The binder covers a patch of a bacterial DUF427 domain-containing protein where strands meet short helices and loops. Aromatic and aliphatic side chains lie there among charged ones. The binder is a nanobody with three binding loops, CDR1 to CDR3.

The target's sequence: MPRAIWNGRVIAESDDTVVVEGNHYFPRDAVRSEYLRASEKHTICVWKGRASYFSLQAEDERAEDAAWFYPKPFRPAARIGGRVAFGSGITIGE

The starting nanobody's sequence: QVQLVESGGGLVQVGGSLRLSCVVSGSTFDDGTIGWYRQAPGKRREMVADILSDGWPLYAGSVKGRFTISRDNAKKTSYLQMNNVKPEDTGVYYCRLVHGKSYWGQGTQVTVSS

Modelled complex:
Amino acid sequence: MPRAIWNGRVIAESDDTVVVEGNHYFPRDAVRSEYLRASEKHTICVWKGRASYFSLQAEDERAEDAAWFYPKPFRPAARIGGRVAFGSGITIGE
Amino acid sequence: QVQLVESGGGLVQVGGSLRLSCVVSGSTFDDGTIGWYRQAPGKRREMVADILSDGWPLYAGSVKGRFTISRDNAKKTSYLQMNNVKPEDTGVYYCRLVHGKSYWGQGTQVTVSS
Repeated sequence: MPRAIWNGRVIAESDDTVVVEGNHYFPRDAVRSEYLRASEKHTICVWKGRASYFSLQAEDERAEDAAWFYPKPFRPAARIGGRVAFGSGITIGE
Repeated sequence: QVQLVESGGGLVQVGGSLRLSCVVSGSTFDDGTIGWYRQAPGKRREMVADILSDGWPLYAGSVKGRFTISRDNAKKTSYLQMNNVKPEDTGVYYCRLVHGKSYWGQGTQVTVSS
């Protein structure tokens, strides 16, 4: 079962991830939302669409812009719509 | 020009309930994340709850199960229902809209008395 681990904390866990370009996209209900903080950051991918970002926050620890999702993906990426992926500093374990 | 106006703050007894409202003027509400942050004296402003444009709510661990965030896109309004309030909920509550950048309200005071 894939787990996203940040500083020893399991922040997401699911058997229902979608893997795109080596990133696990977790369903929203599998994410520990208390760690997510809305970010101003966006990026644009030519085939996935516009990504919106979250920072991770726990007590005095923070990882800026360490998670992202595509709220309105382009059609080739429809299966990751609304799912959350995690970047560097977050380990995906099985 | 985006403006956010909070209302509904005041005195509330421990264990009681209070509902905050944030009315947003401007065209960016429907596509933005709207949320509530609070600041107690001598502390940093902290996230309480966010609600994404599609209605996905996010809560800080300290309020999960007690507070409920909602949004009404037709009224350009977010609500924060605060139930079972505790003394540590005392502070100034700010509404935040995130759409490319952050827009903040002026804040509304919530004071929890025993």

Residues are numbered sequentially along each chain, not by an antibody scheme. All structures and effects on binding here are computed estimates, and none is measured. Each design alters the binder and is compared with the reference, the best design up to that point.

## Position 56

Assuming a binder with phenylalanine in place of Trp56 were built, would it beat the starting design? Probably not; it is predicted to fall far short. In CDR2, Trp56 lies against the target's Arg28, Leu36, Phe54 and Val84. With phenylalanine, no reliable binding position emerges, perhaps because a single ring cannot span that broad, largely nonpolar patch.

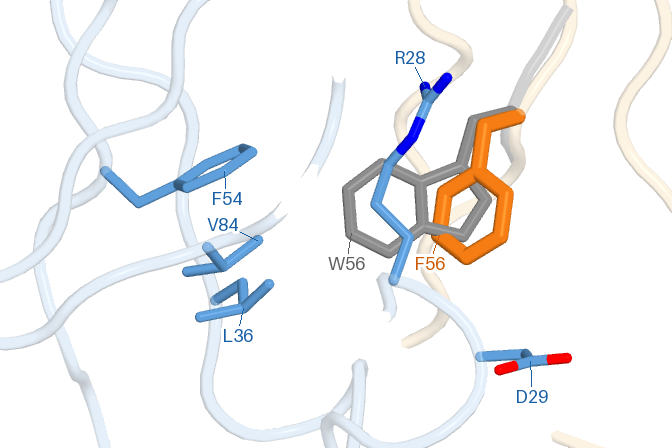
Phenylalanine (orange) in place of Trp56 (gray), with the target's Arg28, Leu36, Phe54 and Val84 in blue. Throughout, dashed lines are the polar contacts of just the one model drawn; only those that persist from model to model count as bonds in the text.

## Position 52

Should threonine in place of Leu52 go into affinity maturation? Yes; it is predicted to boost binding, and this design becomes the reference. Leucine at this CDR2 site contacts the target's Phe54 and Phe69, while threonine keeps only Phe69. However, the binder's Asp54 now reaches the target's Pro71, and Trp56 the target's Val31. A shorter side chain may let the loop settle closer.

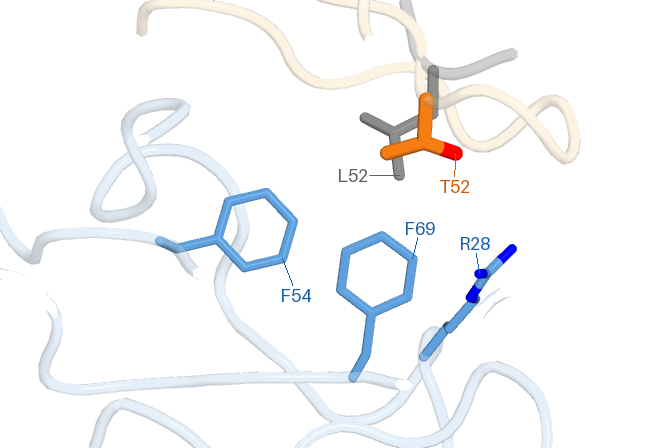
Threonine in place of Leu52, near the target's Arg28, Phe54 and Phe69.

## Position 102

Is phenylalanine in place of Ser102 worth it? Not for binding; no change is expected, so serine stays. This CDR3 serine forms hydrogen bonds to the target's Glu40 through both backbone and side chain. Phenylalanine keeps the backbone bond and rests against Glu40, which may offset the lost hydroxyl.

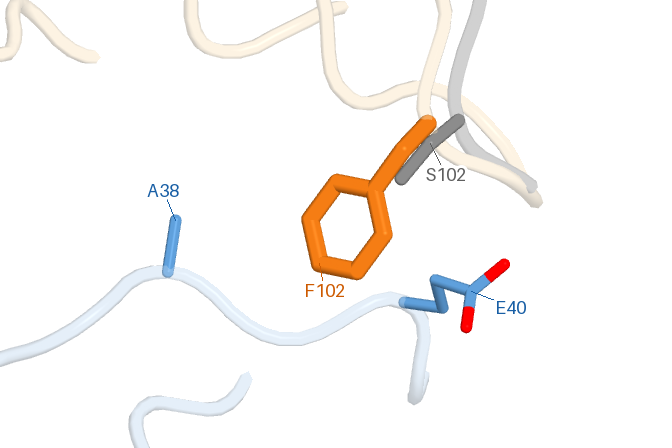
Phenylalanine in place of Ser102, beside the target's Ala38 and Glu40.

## Position 100

How does alanine in place of Gly100 compare? It is predicted to outperform the reference and is carried forward. Glycine in CDR3 only grazes the target's Glu40, His42 and Arg50, and alanine grazes just the first two. The contacts do not explain the gain, though alanine may steady the loop by restricting its backbone.

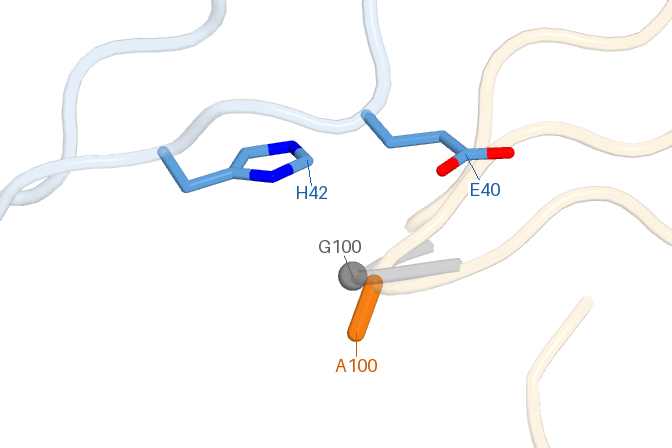
Alanine in place of Gly100, near the target's Glu40 and His42.

## Positions 32, 33, 34 and 99

Would a binder with alanine in place of Gly32, serine in place of Thr33, valine in place of Ile34 and asparagine in place of His99 beat the reference? Most likely, yes; it is predicted to bind better, and all four changes are kept.

In CDR1, positions 32 and 34 make no lasting target contact before or after, and position 33 still only brushes the target's Ala38. In CDR3, position 99 stays lightly in touch with the target's Glu40 and His42, trading Arg50 for Ser39. The binder's Thr52 also gains contact with the target's Phe54. The fit may shift subtly, but no single change can take the credit.

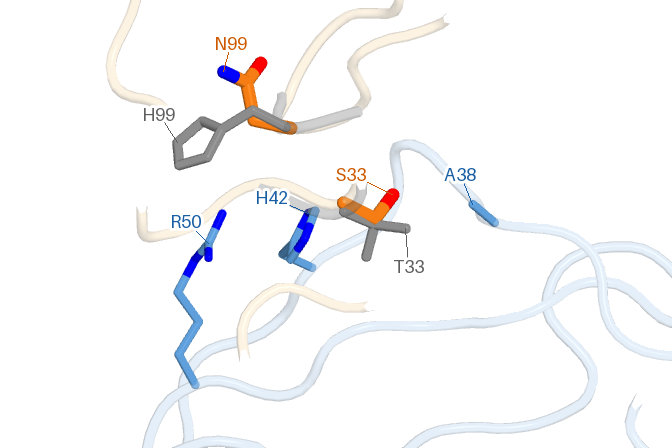
Asparagine in place of His99 and serine in place of Thr33, near the target's Ala38, His42 and Arg50.

## Position 101

Should tyrosine in place of Lys101 go forward? No; it is predicted to undermine binding severely. This CDR3 lysine only skims the target's Glu40, yet the tyrosine design has no dependable placement. So light a contact explains little, although a positive charge near the glutamate may help.

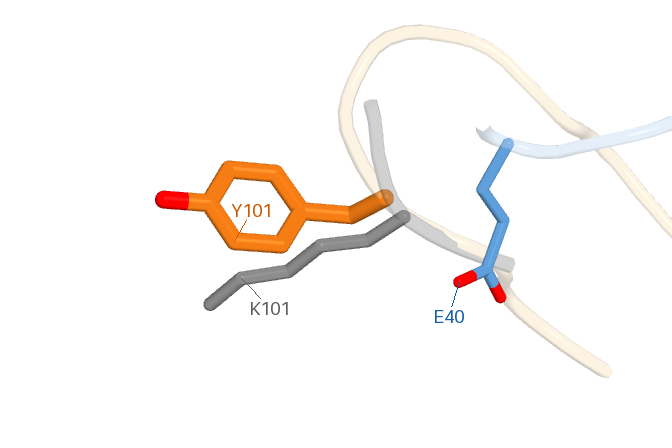
Tyrosine in place of Lys101, overlaid on the earlier pose beside the target's Glu40.

## Position 96

Is lysine in place of Arg96 worth making? Not for binding; it is expected to come out even, and arginine stays. From the base of CDR3, Arg96 donates a hydrogen bond to the backbone of the target's Ala38. Lysine holds no lasting target contact, while the binder's Val98 picks up the target's Ser39. That hydrogen bond seems dispensable, at least with a long, positive side chain still present.

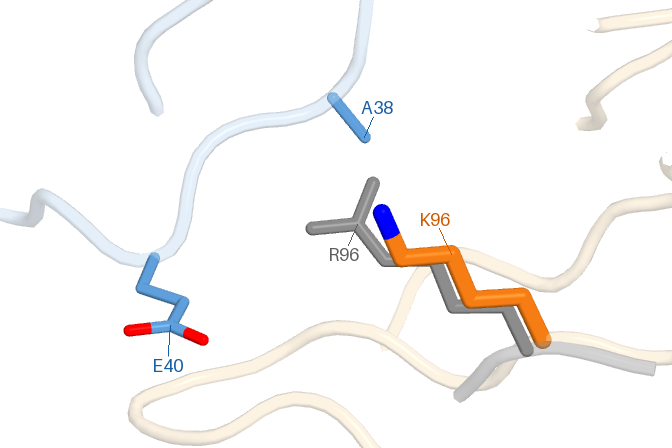
Lysine in place of Arg96, near the target's Ala38 and Glu40.

## Position 98

How does lysine in place of Val98 affect the binder? It is predicted to underperform the reference badly. Valine in CDR3 nestles against the target's Ala38 and Glu40, whereas the lysine design finds no convincing fit. Despite the opposite charge on Glu40, this spot seems to suit a compact, nonpolar side chain.

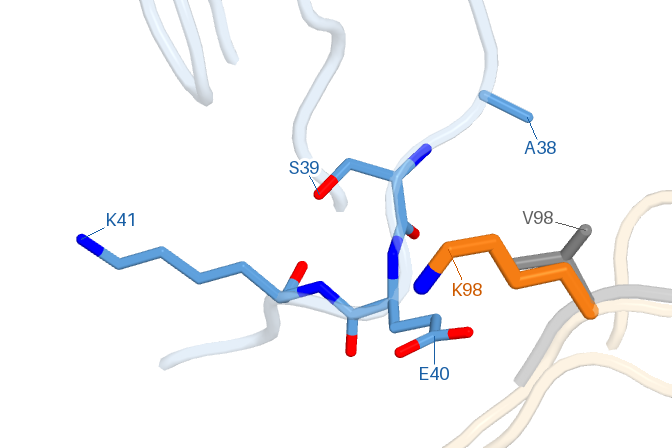
Lysine in place of Val98, overlaid on the earlier pose by the target's Ala38, Ser39, Glu40 and Lys41.

## Positions 53, 54, 56 and 101

Would arginine in place of Ser53, glycine in place of Asp54, phenylalanine in place of Trp56 and asparagine in place of Lys101 together beat the reference? Probably not; predicted binding falls far short, and the complex cannot be modelled reliably.

The changes remove the salt bridge between the binder's Asp54 and the target's Arg28, shrink the ring at 56, and alter light contacts with the target's Pro71 and Glu40. Phenylalanine at 56 is already costly alone, so the other changes cannot be judged.

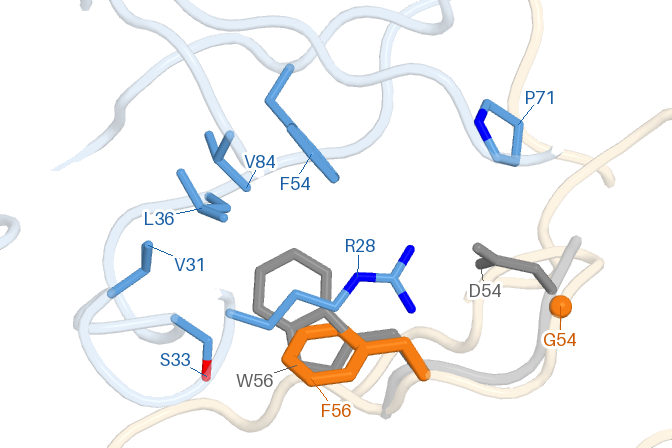
Phenylalanine in place of Trp56 and glycine in place of Asp54, overlaid on the earlier pose near the target's Arg28, Phe54 and Pro71.

## Positions 58, 98, 100 and 101

Should glutamine in place of Leu58, arginine in place of Val98, tyrosine in place of Ala100 and isoleucine in place of Lys101 advance together? No; they are predicted to weaken binding sharply, leaving no credible pose.

Glutamine brings a polar group to where leucine meets the target's Ser33, Leu36 and Phe54. The other changes add bulk and move a positive charge around the target's Glu40. Arginine at 98 may share lysine's difficulty there, but the effects cannot be separated.

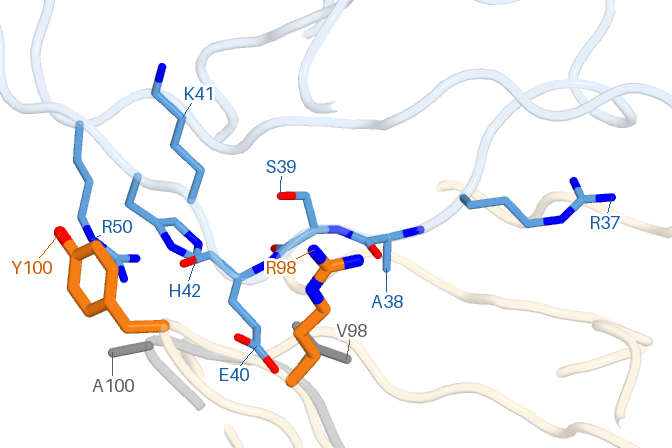
Arginine in place of Val98 and tyrosine in place of Ala100, overlaid on the earlier pose near the target's Ala38, Glu40 and His42.

## Position 58

Is tyrosine in place of Leu58 worthwhile? Probably not; binding is predicted to fall steeply. Leucine in CDR2 tucks against the target's Ser33, Leu36 and Phe54, sharing the last two with the binder's Trp56. Tyrosine yields no trustworthy arrangement, possibly because its long, rigid ring does not fit that space.

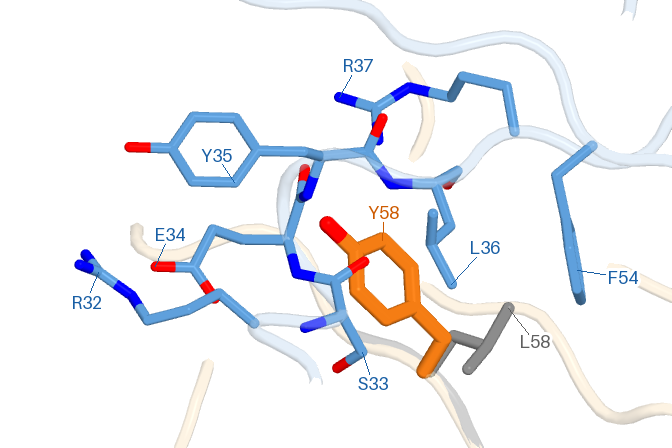
Tyrosine in place of Leu58, overlaid on the earlier pose near the target's Ser33, Leu36 and Phe54.

## Position 102 again

How does tyrosine in place of Ser102 compare? It is predicted to underperform the reference. Instead of serine's hydrogen bonds to the target's Glu40, tyrosine leans on Ser39 and Glu40 and bonds to the Glu40 backbone. The binder's Val98 shifts from the target's Ala38 to Ser39, and Arg96 loses its bond to Ala38. Since phenylalanine is tolerated, the added hydroxyl may be what draws CDR3 out of place.

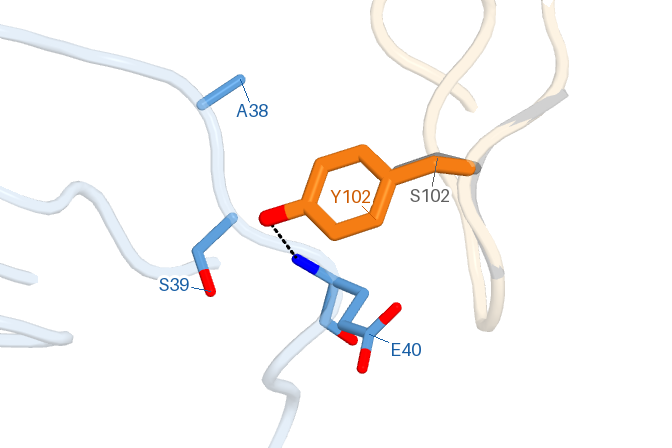
Tyrosine in place of Ser102, beside the target's Ala38, Ser39 and Glu40.

## Positions 31, 56, 58 and 59

Would a binder with serine in place of Asp31, phenylalanine in place of Trp56, methionine in place of Leu58 and phenylalanine in place of Tyr59 beat the reference? Probably not; it is expected to fall well short, with no settled position on the target.

In the reference, the binder's Asp31 only brushes the target's Arg50, and Tyr59 the target's Ser33 and Glu34. Trp56 and Leu58 make much closer contact. Losing tryptophan could explain the result alone, which leaves the other changes unresolved.

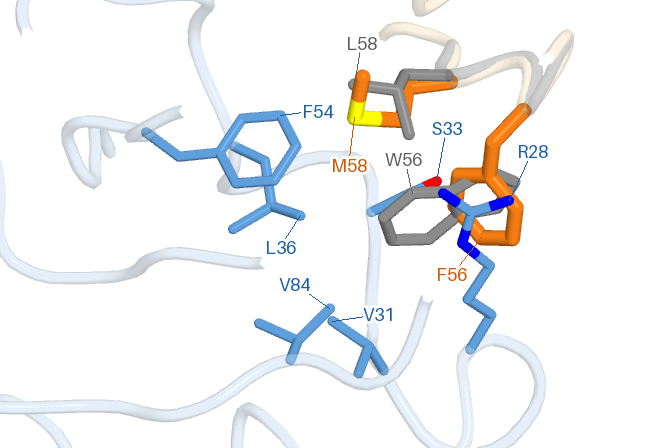
Phenylalanine in place of Trp56 and methionine in place of Leu58, overlaid on the earlier pose near the target's Arg28, Leu36 and Phe54.

## Position 52 again

Should phenylalanine in place of Thr52 be taken up? No; it is predicted to harm binding greatly. The ring keeps threonine's contacts with the target's Phe54 and Phe69 and adds Ala38. But the binder's Trp56 exchanges the target's Val31 for Phe69, and Val98 loses the target's Ala38. As with leucine, a larger side chain here seems to keep other binder residues from seating well.

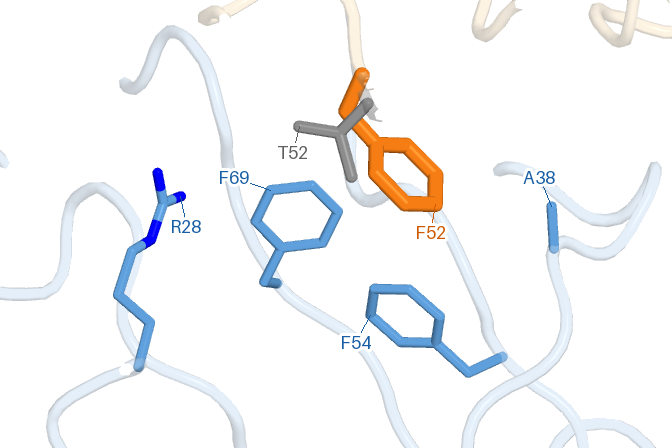
Phenylalanine in place of Thr52, near the target's Ala38, Phe54 and Phe69.

## Position 96 again

Is serine in place of Arg96 worth it? Probably not; a large drop in binding is predicted, and no firm pose emerges. Serine is likely too short for arginine's bond to the backbone of the target's Ala38. Yet lysine loses that bond at no apparent cost, so length or positive charge probably matters more.

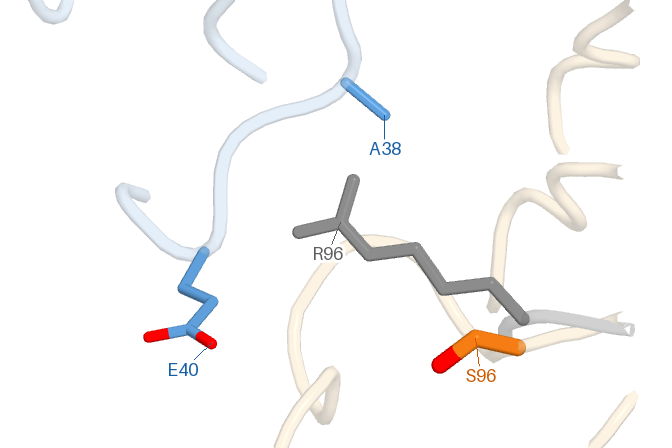
Serine in place of Arg96, overlaid on the earlier pose near the target's Ala38 and Glu40.

## Positions 53, 56, 58 and 102

How do aspartate in place of Ser53, phenylalanine in place of Trp56, serine in place of Leu58 and proline in place of Ser102 fare together? They are predicted to trail the reference by far, with the binder's placement uncertain.

Two side chains covering the target's Leu36 and Phe54 shrink, and a charge arrives near its Pro71. Proline also lacks the hydroxyl and backbone NH that serine can offer the target's Glu40. Several causes are plausible, and none is isolated.

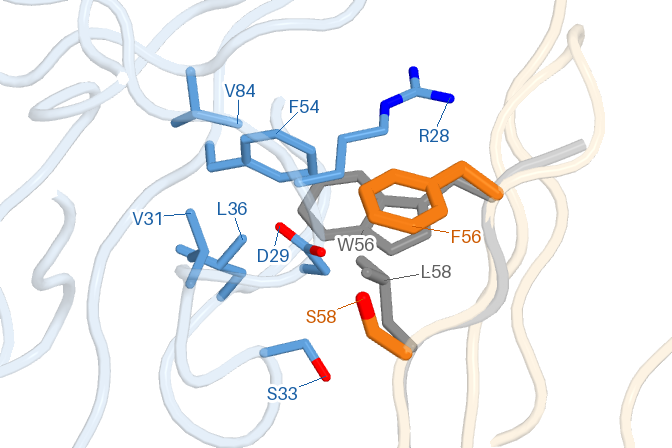
Phenylalanine in place of Trp56 and serine in place of Leu58, overlaid on the earlier pose near the target's Arg28, Leu36 and Phe54.

## Position 53

Would proline in place of Ser53 beat the reference? Probably not; it is predicted to do far worse and has no clear binding position. Serine only grazes the target's Pro71, so lost contact is an unlikely explanation. Proline's constrained backbone may instead distort CDR2, which carries Thr52, Asp54 and Trp56.

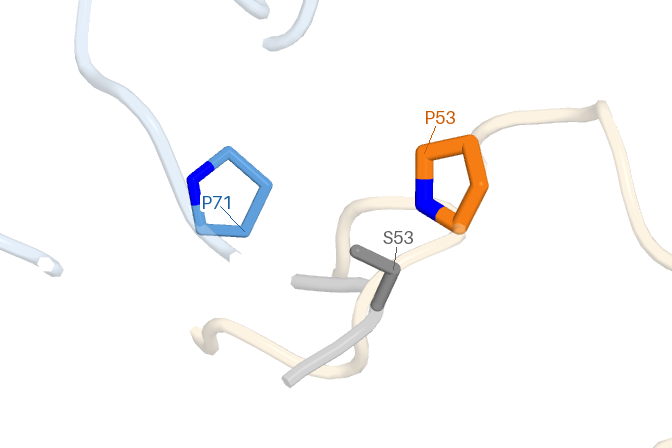
Proline in place of Ser53, near the target's Pro71.

## What the target wants

The best design overall carries Ala32, Ser33, Val34, Thr52, Asn99 and Ala100. It is predicted to bind far better than the starting nanobody, and its interface is modelled with confidence.

Its sequence: QVQLVESGGGLVQVGGSLRLSCVVSGSTFDDASVGWYRQAPGKRREMVADITSDGWPLYAGSVKGRFTISRDNAKKTSYLQMNNVKPEDTGVYYCRLVNAKSYWGQGTQVTVSS

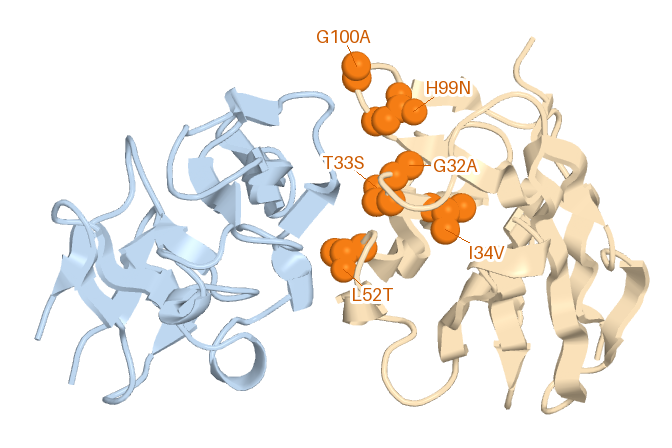
The final complex, with the target pale blue, the binder pale orange and the side chains that differ from the start as orange spheres.

In CDR2, the predictions favor tryptophan at 56 and leucine at 58 over the target's Leu36 and Phe54, with a small threonine at 52 against its Phe54 and Phe69. The binder's Asp54 pairs with the target's Arg28. In the framework, Met47 rests on the target's Arg37 and Arg44 pairs with its Asp60, though none of these three binder residues is tested alone.

In CDR3, facing the target's stretch from Ala38 to Glu40, the predictions favor a long, positive side chain at 96, compact valine at 98, alanine at 100, lysine at 101, and serine or phenylalanine at 102.

They argue against shrinking Trp56 or Arg96, and against large rings at 52 or 58, proline at 53, lysine at 98 and tyrosine at 101 or 102. Overall, they favor modest changes that let the existing contacts settle over bulky ones that reach for more.